# Tuning a minibinder against a bacterial aspartic protease

The target is a bacterial clan AA aspartic protease, one of a group of enzymes that cut peptide bonds using catalytic aspartates. The site considered here combines a helix and the loop after it with neighboring strands and loops.

Target sequence: MGQITVDVELENMGDRQLAQAGFRAEDEVRGVTVRAIADTGAVMLVLPKDVVDRLGVPVVSTITTAFADGRRGQLPVAGTLTIRIGDRWMPTNCVVVPEGAEALVGQVVMETLDLIPDPVNQTLGPRPESPDRPLLRV

The starting design, a helical minibinder of 67 residues: GDEELVKFLAENLDDNEESIKYLIKLLKEGKMSLEAAKKFKEAVSKKPNLSMVINILQSLIEYLERR

Predicted structure:
Amino acid sequence: MGQITVDVELENMGDRQLAQAGFRAEDEVRGVTVRAIADTGAVMLVLPKDVVDRLGVPVVSTITTAFADGRRGQLPVAGTLTIRIGDRWMPTNCVVVPEGAEALVGQVVMETLDLIPDPVNQTLGPRPESPDRPLLRV
Amino acid sequence: GDEELVKFLAENLDDNEESIKYLIKLLKEGKMSLEAAKKFKEAVSKKPNLSMVINILQSLIEYLERR
Repeated sequence: MGQITVDVELENMGDRQLAQAGFRAEDEVRGVTVRAIADTGAVMLVLPKDVVDRLGVPVVSTITTAFADGRRGQLPVAGTLTIRIGDRWMPTNCVVVPEGAEALVGQVVMETLDLIPDPVNQTLGPRPESPDRPLLRV
Repeated sequence: GDEELVKFLAENLDDNEESIKYLIKLLKEGKMSLEAAKKFKEAVSKKPNLSMVINILQSLIEYLERR
């Protein structure tokens, strides 16, 4: 089975909030669409630095991670951005990785938007029993 | 003054809808100067629970400095 990839639409949420309030023009809201890998082994949204720079969202914290060689390190966490996959969207932060790395959609986004990886069709989409709206526990 | 406003906001705002509405209201009423926005952002820059507030402030500062 190959990777499951999906188009994700990303937007600087601060720019959007200010545009709605009349401080920025619509064309001043920074956004980008990227191809990301749906990765059930990842927790957070992961974006390469060049994408984060285009969005213009600030670094707001750091997270400790383990690299493949067993070393531990810290990576920036940036946000807040909106992520849209199909007709579902949410605000979120992201872990920032070096330019050239893959963008990853982790479990936080998949669970919040109730999107299910389909390894047969290699898609990320709504669960069959609730295709129009997320089915979330309350 | 600005110093008292910044302290109040840093102690009371978080990333919920009511806090964001209040911040936007202050901006629309002209009650947050560029200098106050910068001080506020510095005061909260290491509070990850305020990431949306920090983002709005950075976007506002960039807008004001460019104009």

The binder's fourth helix supplies most of the starting interface, running from target Val60 and Thr80, past Asn12 and Gly14, to Arg24 and Glu28. Its second helix rests against target Ala21 and Phe23.

All structures and binding changes here come from computation, not from experiment. Each candidate adds substitutions to the working design, meaning the best variant so far, and is compared with it.

## 1. K39M/R67Q

Q: What does K39M/R67Q do to the binder's predicted affinity for the target?

A: It raises it. Binder Lys39 sits in the third helix and Arg67 at the chain's end, and neither position keeps a steady contact with the target before or after. Both substitutions remove positive charge, but the contacts do not explain the gain, and neither can be credited alone. The pair enters the working design.

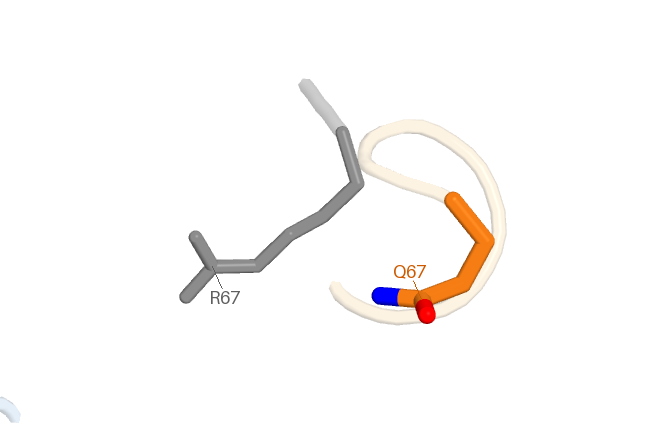
R67Q, with the old binder laid onto the new pose, the old side chain in gray and the new in orange; target residues, blue in other close-ups, are too distant to appear. Throughout, dashed lines are the polar contacts of just the one model drawn; the text counts only contacts that most of the models share.

## 2. N55H/S59N

Q: Does N55H/S59N retain, exceed or fall short of the working design's predicted binding?

A: It falls far short. In the binder's fourth helix, Asn55 hydrogen-bonds to target Asn12 and the Gly14 backbone while nestling against Pro58, Gly79 and Thr80. Binder Ser59, a turn along, hydrogen-bonds to target Asp15 and touches Gly14 and Leu18. With both enlarged, the binder cannot be placed reliably. Crowding is plausible, though this rejected candidate cannot tell us which substitution is responsible.

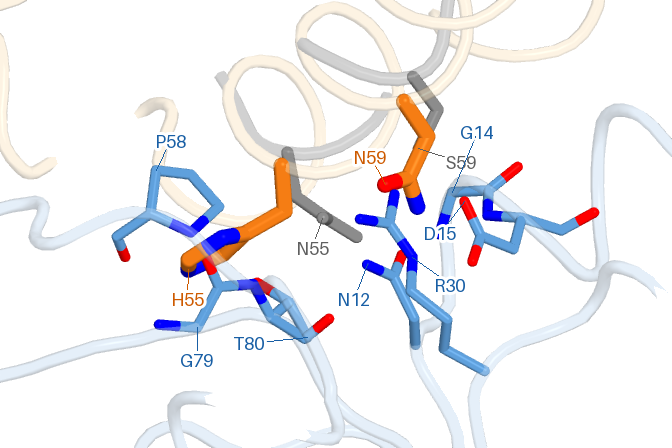
N55H/S59N laid onto the earlier design's pose, near target Asn12, Gly14, Asp15 and Pro58.

## 3. R66N

Q: How is R66N expected to fare against the target, compared with the working design?

A: About equally. Binder Arg66, at the end of the fourth helix, only grazes target Glu28, and the shorter, neutral asparagine makes no lasting contact. Elsewhere, binder Tyr63 gains a hydrogen bond to the target's Phe23 backbone, while binder Met52 leaves target Pro91. The arginine appears to contribute little, and the working design stays as it is.

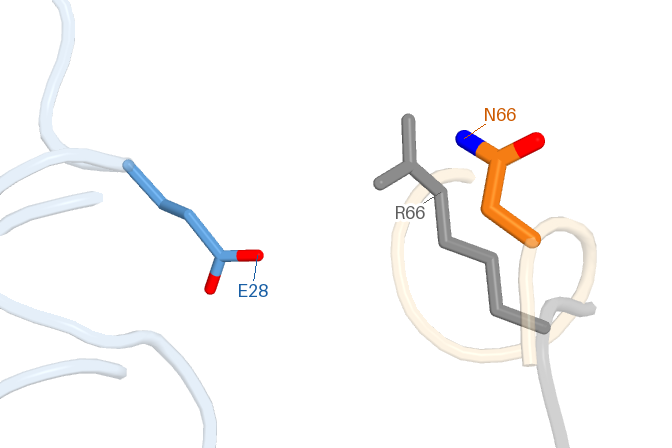
R66N beside target Glu28.

## 4. N55H

Q: If N55H is made alone, does predicted binding suffer?

A: Yes, severely. No convincing bound arrangement emerges, even with binder Ser59 intact. The small amide of binder Asn55 bonds to target Asn12 and the Gly14 backbone. Histidine can form hydrogen bonds too, but its ring probably cannot match that geometry in the space beside target Pro58 and Gly79. The asparagine stays.

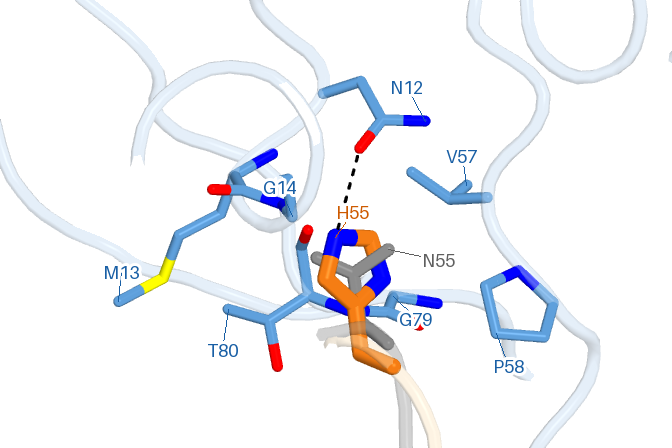
N55H among target Asn12, Gly14, Pro58, Gly79 and Thr80.

## 5. K28I

Q: Does K28I cost us anything in predicted binding?

A: Yes, a great deal. Lys28, in the binder's second helix, lies against target Ala21 and Phe23, whereas the isoleucine variant has no dependable position on the target. Lysine can pack with its flexible carbon chain while leaving its charged tip in water, something a branched, nonpolar side chain may be unable to imitate. The candidate is set aside.

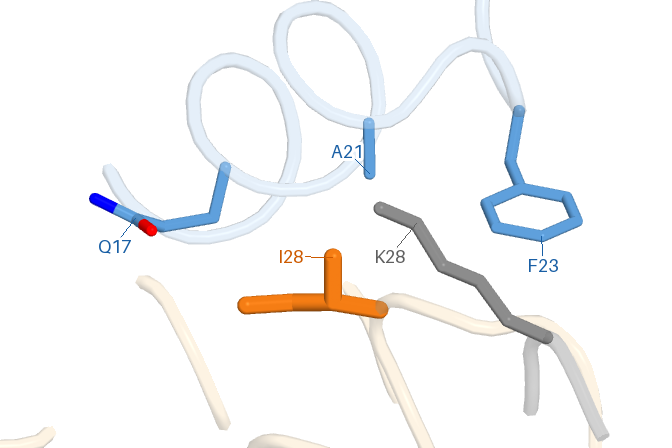
K28I laid onto the earlier design's pose, with target Gln17, Ala21 and Phe23.

## 6. S59Y

Q: Does the S59Y variant hold on to the target more tightly in the model?

A: Seemingly not; its predicted grip loosens sharply. Binder Ser59 fits close against the target helix at Gly14 and Leu18, hydrogen-bonding to both the side chain and backbone of Asp15. Tyrosine keeps a hydroxyl but carries it on a long aromatic side chain, and the modelled complex becomes uncertain. Lack of room is the likely cause, and serine remains.

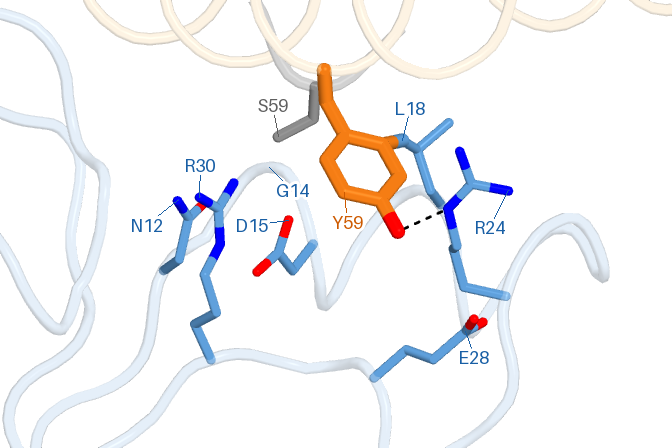
S59Y with target Gly14, Asp15, Leu18 and Arg24.

## 7. F40L

Q: What does F40L do to computed affinity?

A: It raises it. Binder position 40 lies in the third helix, and neither phenylalanine nor leucine steadily touches the target. The interface actually loses a hydrogen bond from binder Ser51 to target Thr80, plus packing between binder Met52 and target Pro91. Leucine might suit the binder's own fold better, but the contacts leave the gain unexplained. F40L is carried forward.

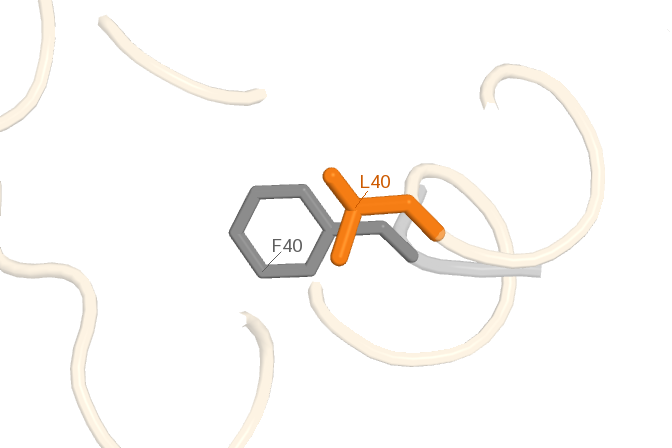
F40L, with no target residue near enough to be drawn.

## 8. L27R/S59E

Q: Is L27R/S59E predicted to match, exceed or fall short of the working design's binding?

A: It falls short by a wide margin. Binder Leu27, in the second helix, normally leans on target Phe23, while binder Ser59 sits against target Gly14 and bonds to Asp15. The variant finds no trustworthy placement. Arginine brings charge to a nonpolar contact, and glutamate puts a larger, negative group near an aspartate. Either could be harmful, and neither is kept.

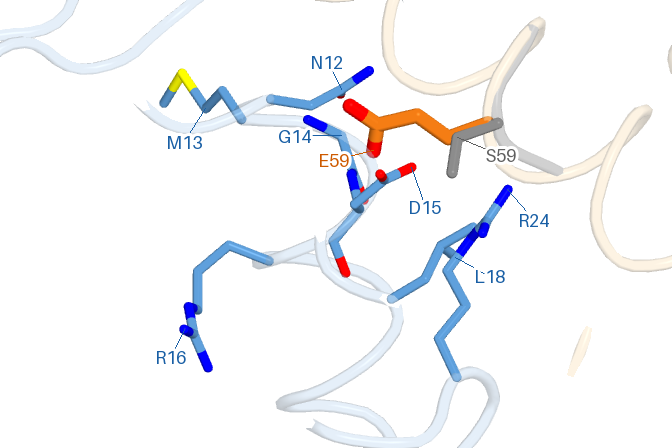
S59E laid onto the earlier design's pose, near target Gly14, Asp15, Leu18 and Arg24.

## 9. N55M

Q: How does N55M fare in the predictions?

A: It fares worse. Binder Met55 packs against target Met13, Gly14, Gly79 and Thr80, but lacks asparagine's hydrogen bonds to Asn12 and the Gly14 backbone. Binder Met52 also loses its packing with target Met13 and its backbone bond to Thr80. Nonpolar contact seems a poor trade for polar partners here, so the working design is unchanged.

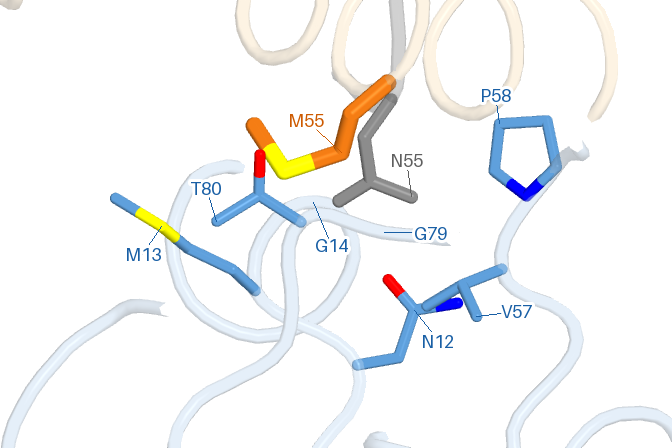
N55M among target Asn12, Met13, Gly14, Gly79 and Thr80.

## 10. S51N/Y63F

Q: Would modelled binding suffer with S51N/Y63F?

A: Yes, it would. Binder Ser51, early in the fourth helix, hydrogen-bonds to target Asn93 and, through its backbone, to Thr80. Asparagine loses these bonds and keeps only the contact with target Val60. Farther along, binder Phe63 meets target Phe23 as tyrosine does. That points toward position 51, although the pair does not isolate it. Both substitutions are dropped.

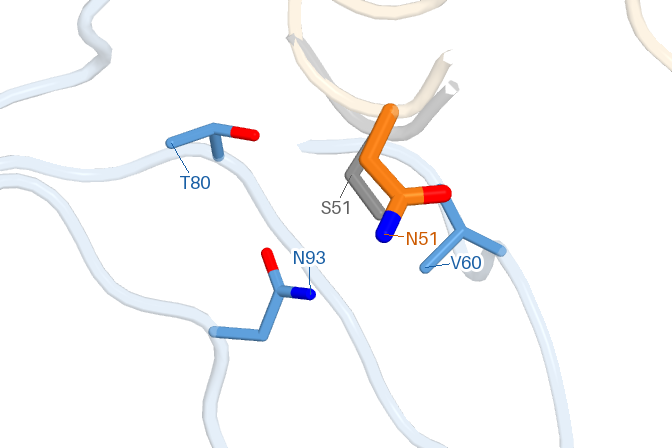
S51N with target Val60, Thr80 and Asn93.

## 11. I56V

Q: Does I56V cost any predicted binding?

A: No cost; it holds about level. Ile56, midway along the binder's fourth helix, lies against target Gly14, Gln17 and Leu18. Valine, a carbon shorter, merely brushes these residues and Met13, and binder Ile24 loses contact with target Ala21. The looser fit appears tolerable but brings no advantage, so valine is not adopted.

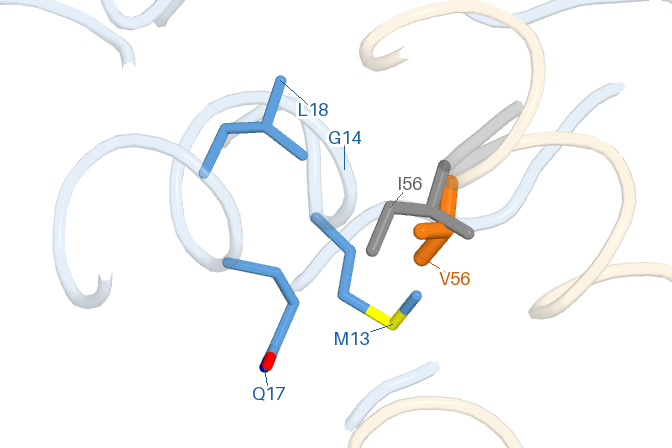
I56V facing target Met13, Gly14, Gln17 and Leu18.

## 12. K28F

Q: Is the K28F variant expected to grip the target more tightly?

A: Apparently not; its predicted hold is much weaker. Binder Phe28 still touches target Phe23, as lysine does. The losses lie elsewhere: binder Asn55 gives up its bond to the target's Gly14 backbone, and binder Glu62 its salt bridge with target Arg24. A rigid ring on the second helix may disturb how the fourth is seated. Lysine stays.

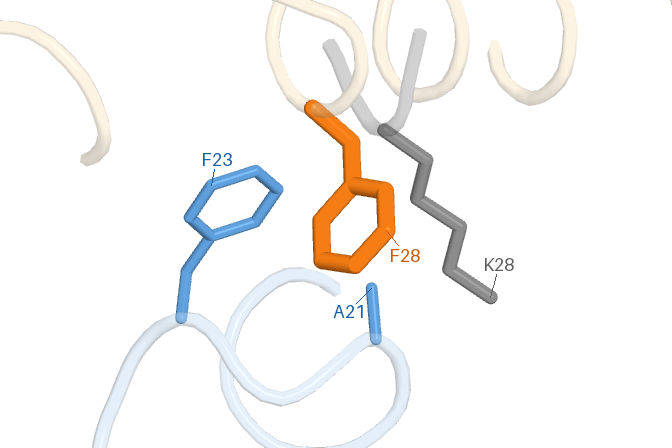
K28F beside target Ala21 and Phe23.

## 13. I20T/N55L

Q: What does I20T/N55L do to predicted affinity?

A: It lowers it greatly. In the binder's second helix, Thr20 turns a glancing contact with target Gln17 into a hydrogen bond. Binder Leu55 packs broadly, including against target Met13, Val57 and Pro58, but cannot make asparagine's hydrogen bonds, and binder Ser59 loses its bond to target Asp15. The pattern resembles N55M, though I20T may share the blame. Neither is retained.

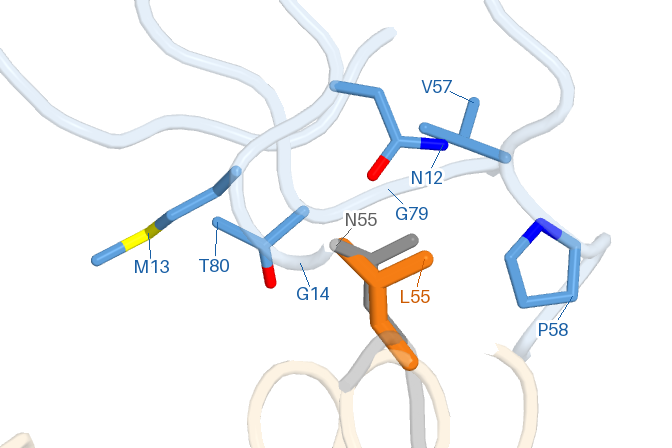
N55L among target Asn12, Met13, Gly14, Val57 and Pro58.

## 14. K28W

Q: Does K28W keep, surpass or fall short of the working design's computed binding?

A: It falls far short. Binder Trp28 loses lysine's contact with target Phe23 and finds no steady replacement, while binder Asn55 again loses its bond to the target's Gly14 backbone. Isoleucine, phenylalanine and tryptophan all do badly here, suggesting that lysine's charge or flexibility matters more than nonpolar surface. The working design keeps Lys28.

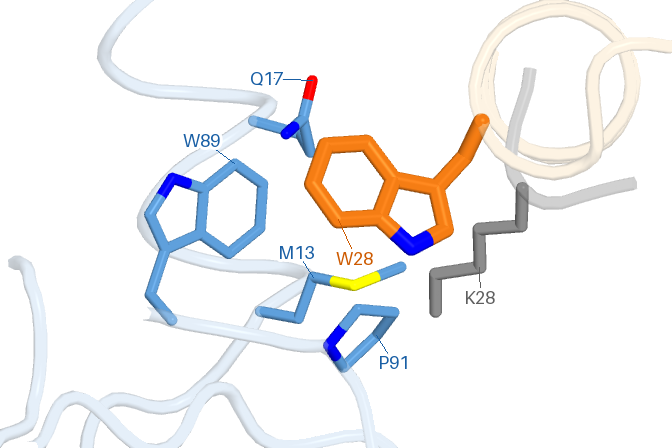
K28W, with the old binder laid onto the new pose, and target Met13, Gln17, Trp89 and Pro91.

## 15. I56F

Q: How does I56F fare against the target in the model?

A: It fares better. Binder Phe56 keeps isoleucine's contacts with target Gln17 and Leu18, though not Gly14, and binder Leu60 now reaches Leu18 too. Binder Asn55 switches its hydrogen bond from the backbone of target Gly14 to that of Thr80. Some packing is lost, between binder Met52 and target Thr80 and between binder Ile54 and target Pro58, but the broad ring may cover the target helix well enough to compensate. I56F joins the working design.

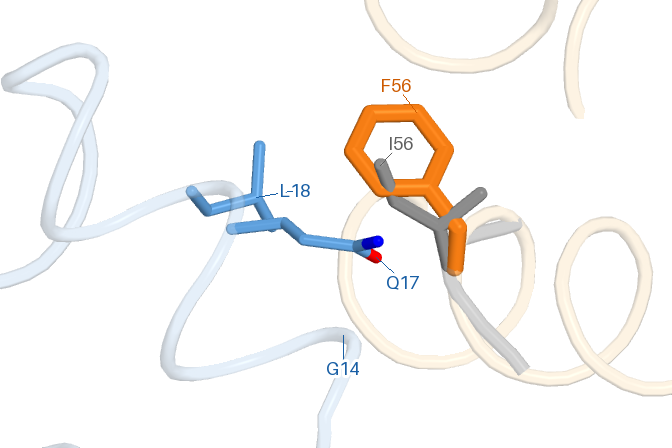
I56F with target Gly14, Gln17 and Leu18.

## 16. L27W

Q: If L27W is made, is binding expected to suffer?

A: Yes, it is. Binder Trp27 keeps leucine's contact with target Phe23, but the fourth helix's contacts shift. Binder Ser59 trades its hydrogen bonds with target Arg24 for bonding to Asn12, and binder Leu60 parts from target Leu18. The bulky indole may nudge the binder out of its preferred seat. Leucine is retained.

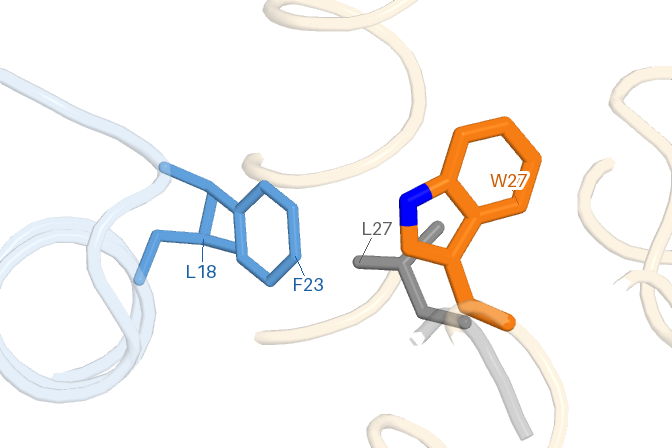
L27W near target Leu18 and Phe23.

## 17. E17L

Q: Does E17L cost us anything in modelled binding?

A: No, it holds steady. Glu17, in the binder's second helix, rests against target Met13, while leucine makes only faint contact with target Met13 and Gln17. A nonpolar side chain might seem a natural partner for methionine, but this one apparently engages too lightly to help. The working design does not change.

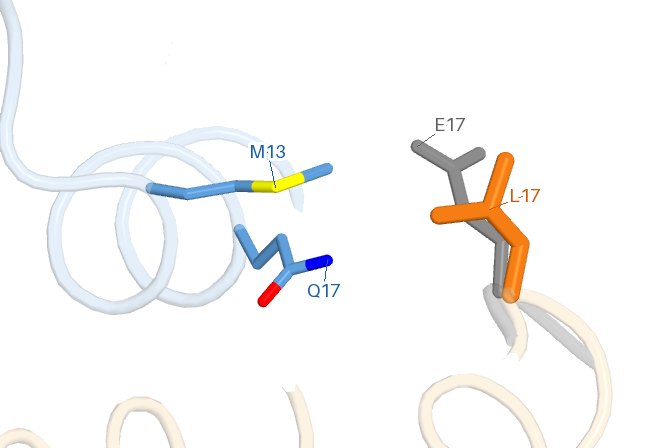
E17L beside target Met13 and Gln17.

## 18. S51D/L60Y

Q: Does the S51D/L60Y variant hold the target more tightly in the prediction?

A: Seemingly not; its computed grip loosens. Binder Asp51 preserves serine's packing with target Val60 and its bond to Asn93. Binder Tyr60 only skims target Leu18, where leucine packs, and binder Ser59 loses its bonds to target Arg24. The larger ring could be unsettling its neighbor, but a cost from aspartate's charge cannot be excluded. The pair is left out.

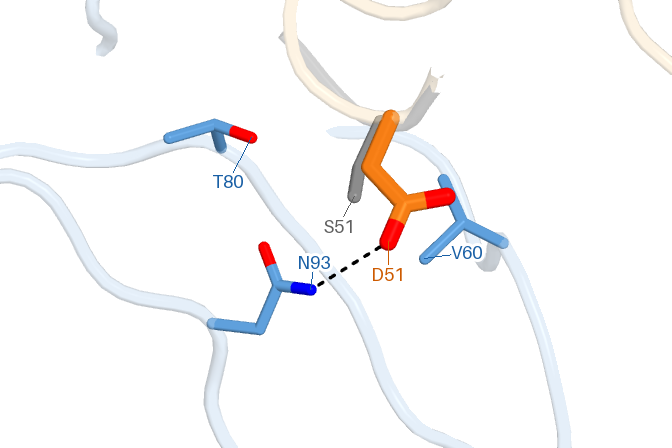
S51D with target Val60, Thr80 and Asn93.

## The resulting design

Candidate 15 ranks highest overall. It carries K39M/F40L/I56F/R67Q and is predicted to bind far better than the starting design, with a confidently modelled interface.

Final sequence: GDEELVKFLAENLDDNEESIKYLIKLLKEGKMSLEAAKMLKEAVSKKPNLSMVINFLQSLIEYLERQ

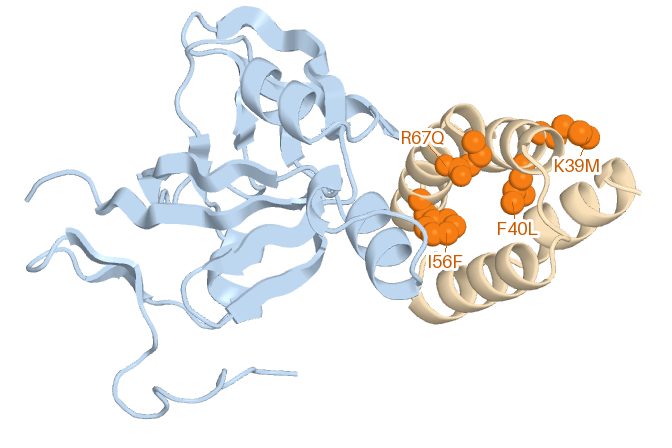
The whole final complex, with the target in pale blue, the binder in pale orange and the side chains that differ from the start as orange spheres.

## What this target wants from a binder

The predictions favor compact polar residues at the center of the binder's fourth helix. Asn55 hydrogen-bonds to target Asn12 and nearby backbone, and every candidate replacing it ranks lower. Binder Ser59 fits against target Gly14 and bonds to Asp15 and Arg24. Tyrosine there is strongly disfavored, as are the pairs containing asparagine or glutamate. Serine also looks safest at binder position 51, opposite target Asn93, though that evidence comes only from paired substitutions.

Extra bulk is favored at binder position 56, where phenylalanine covers target Gln17 and Leu18 with support from binder Leu60. Around target Phe23, the predictions prefer the binder's Leu27 and flexible, charged Lys28. They argue against tryptophan at either position, and against isoleucine or phenylalanine at 28.

Binder positions 17 and 66, at the edges, tolerate the substitutions tried. Away from the interface, the predictions favor binder Leu40 and the Met39/Gln67 pair, so positions that make no steady contact with the target deserve attention too.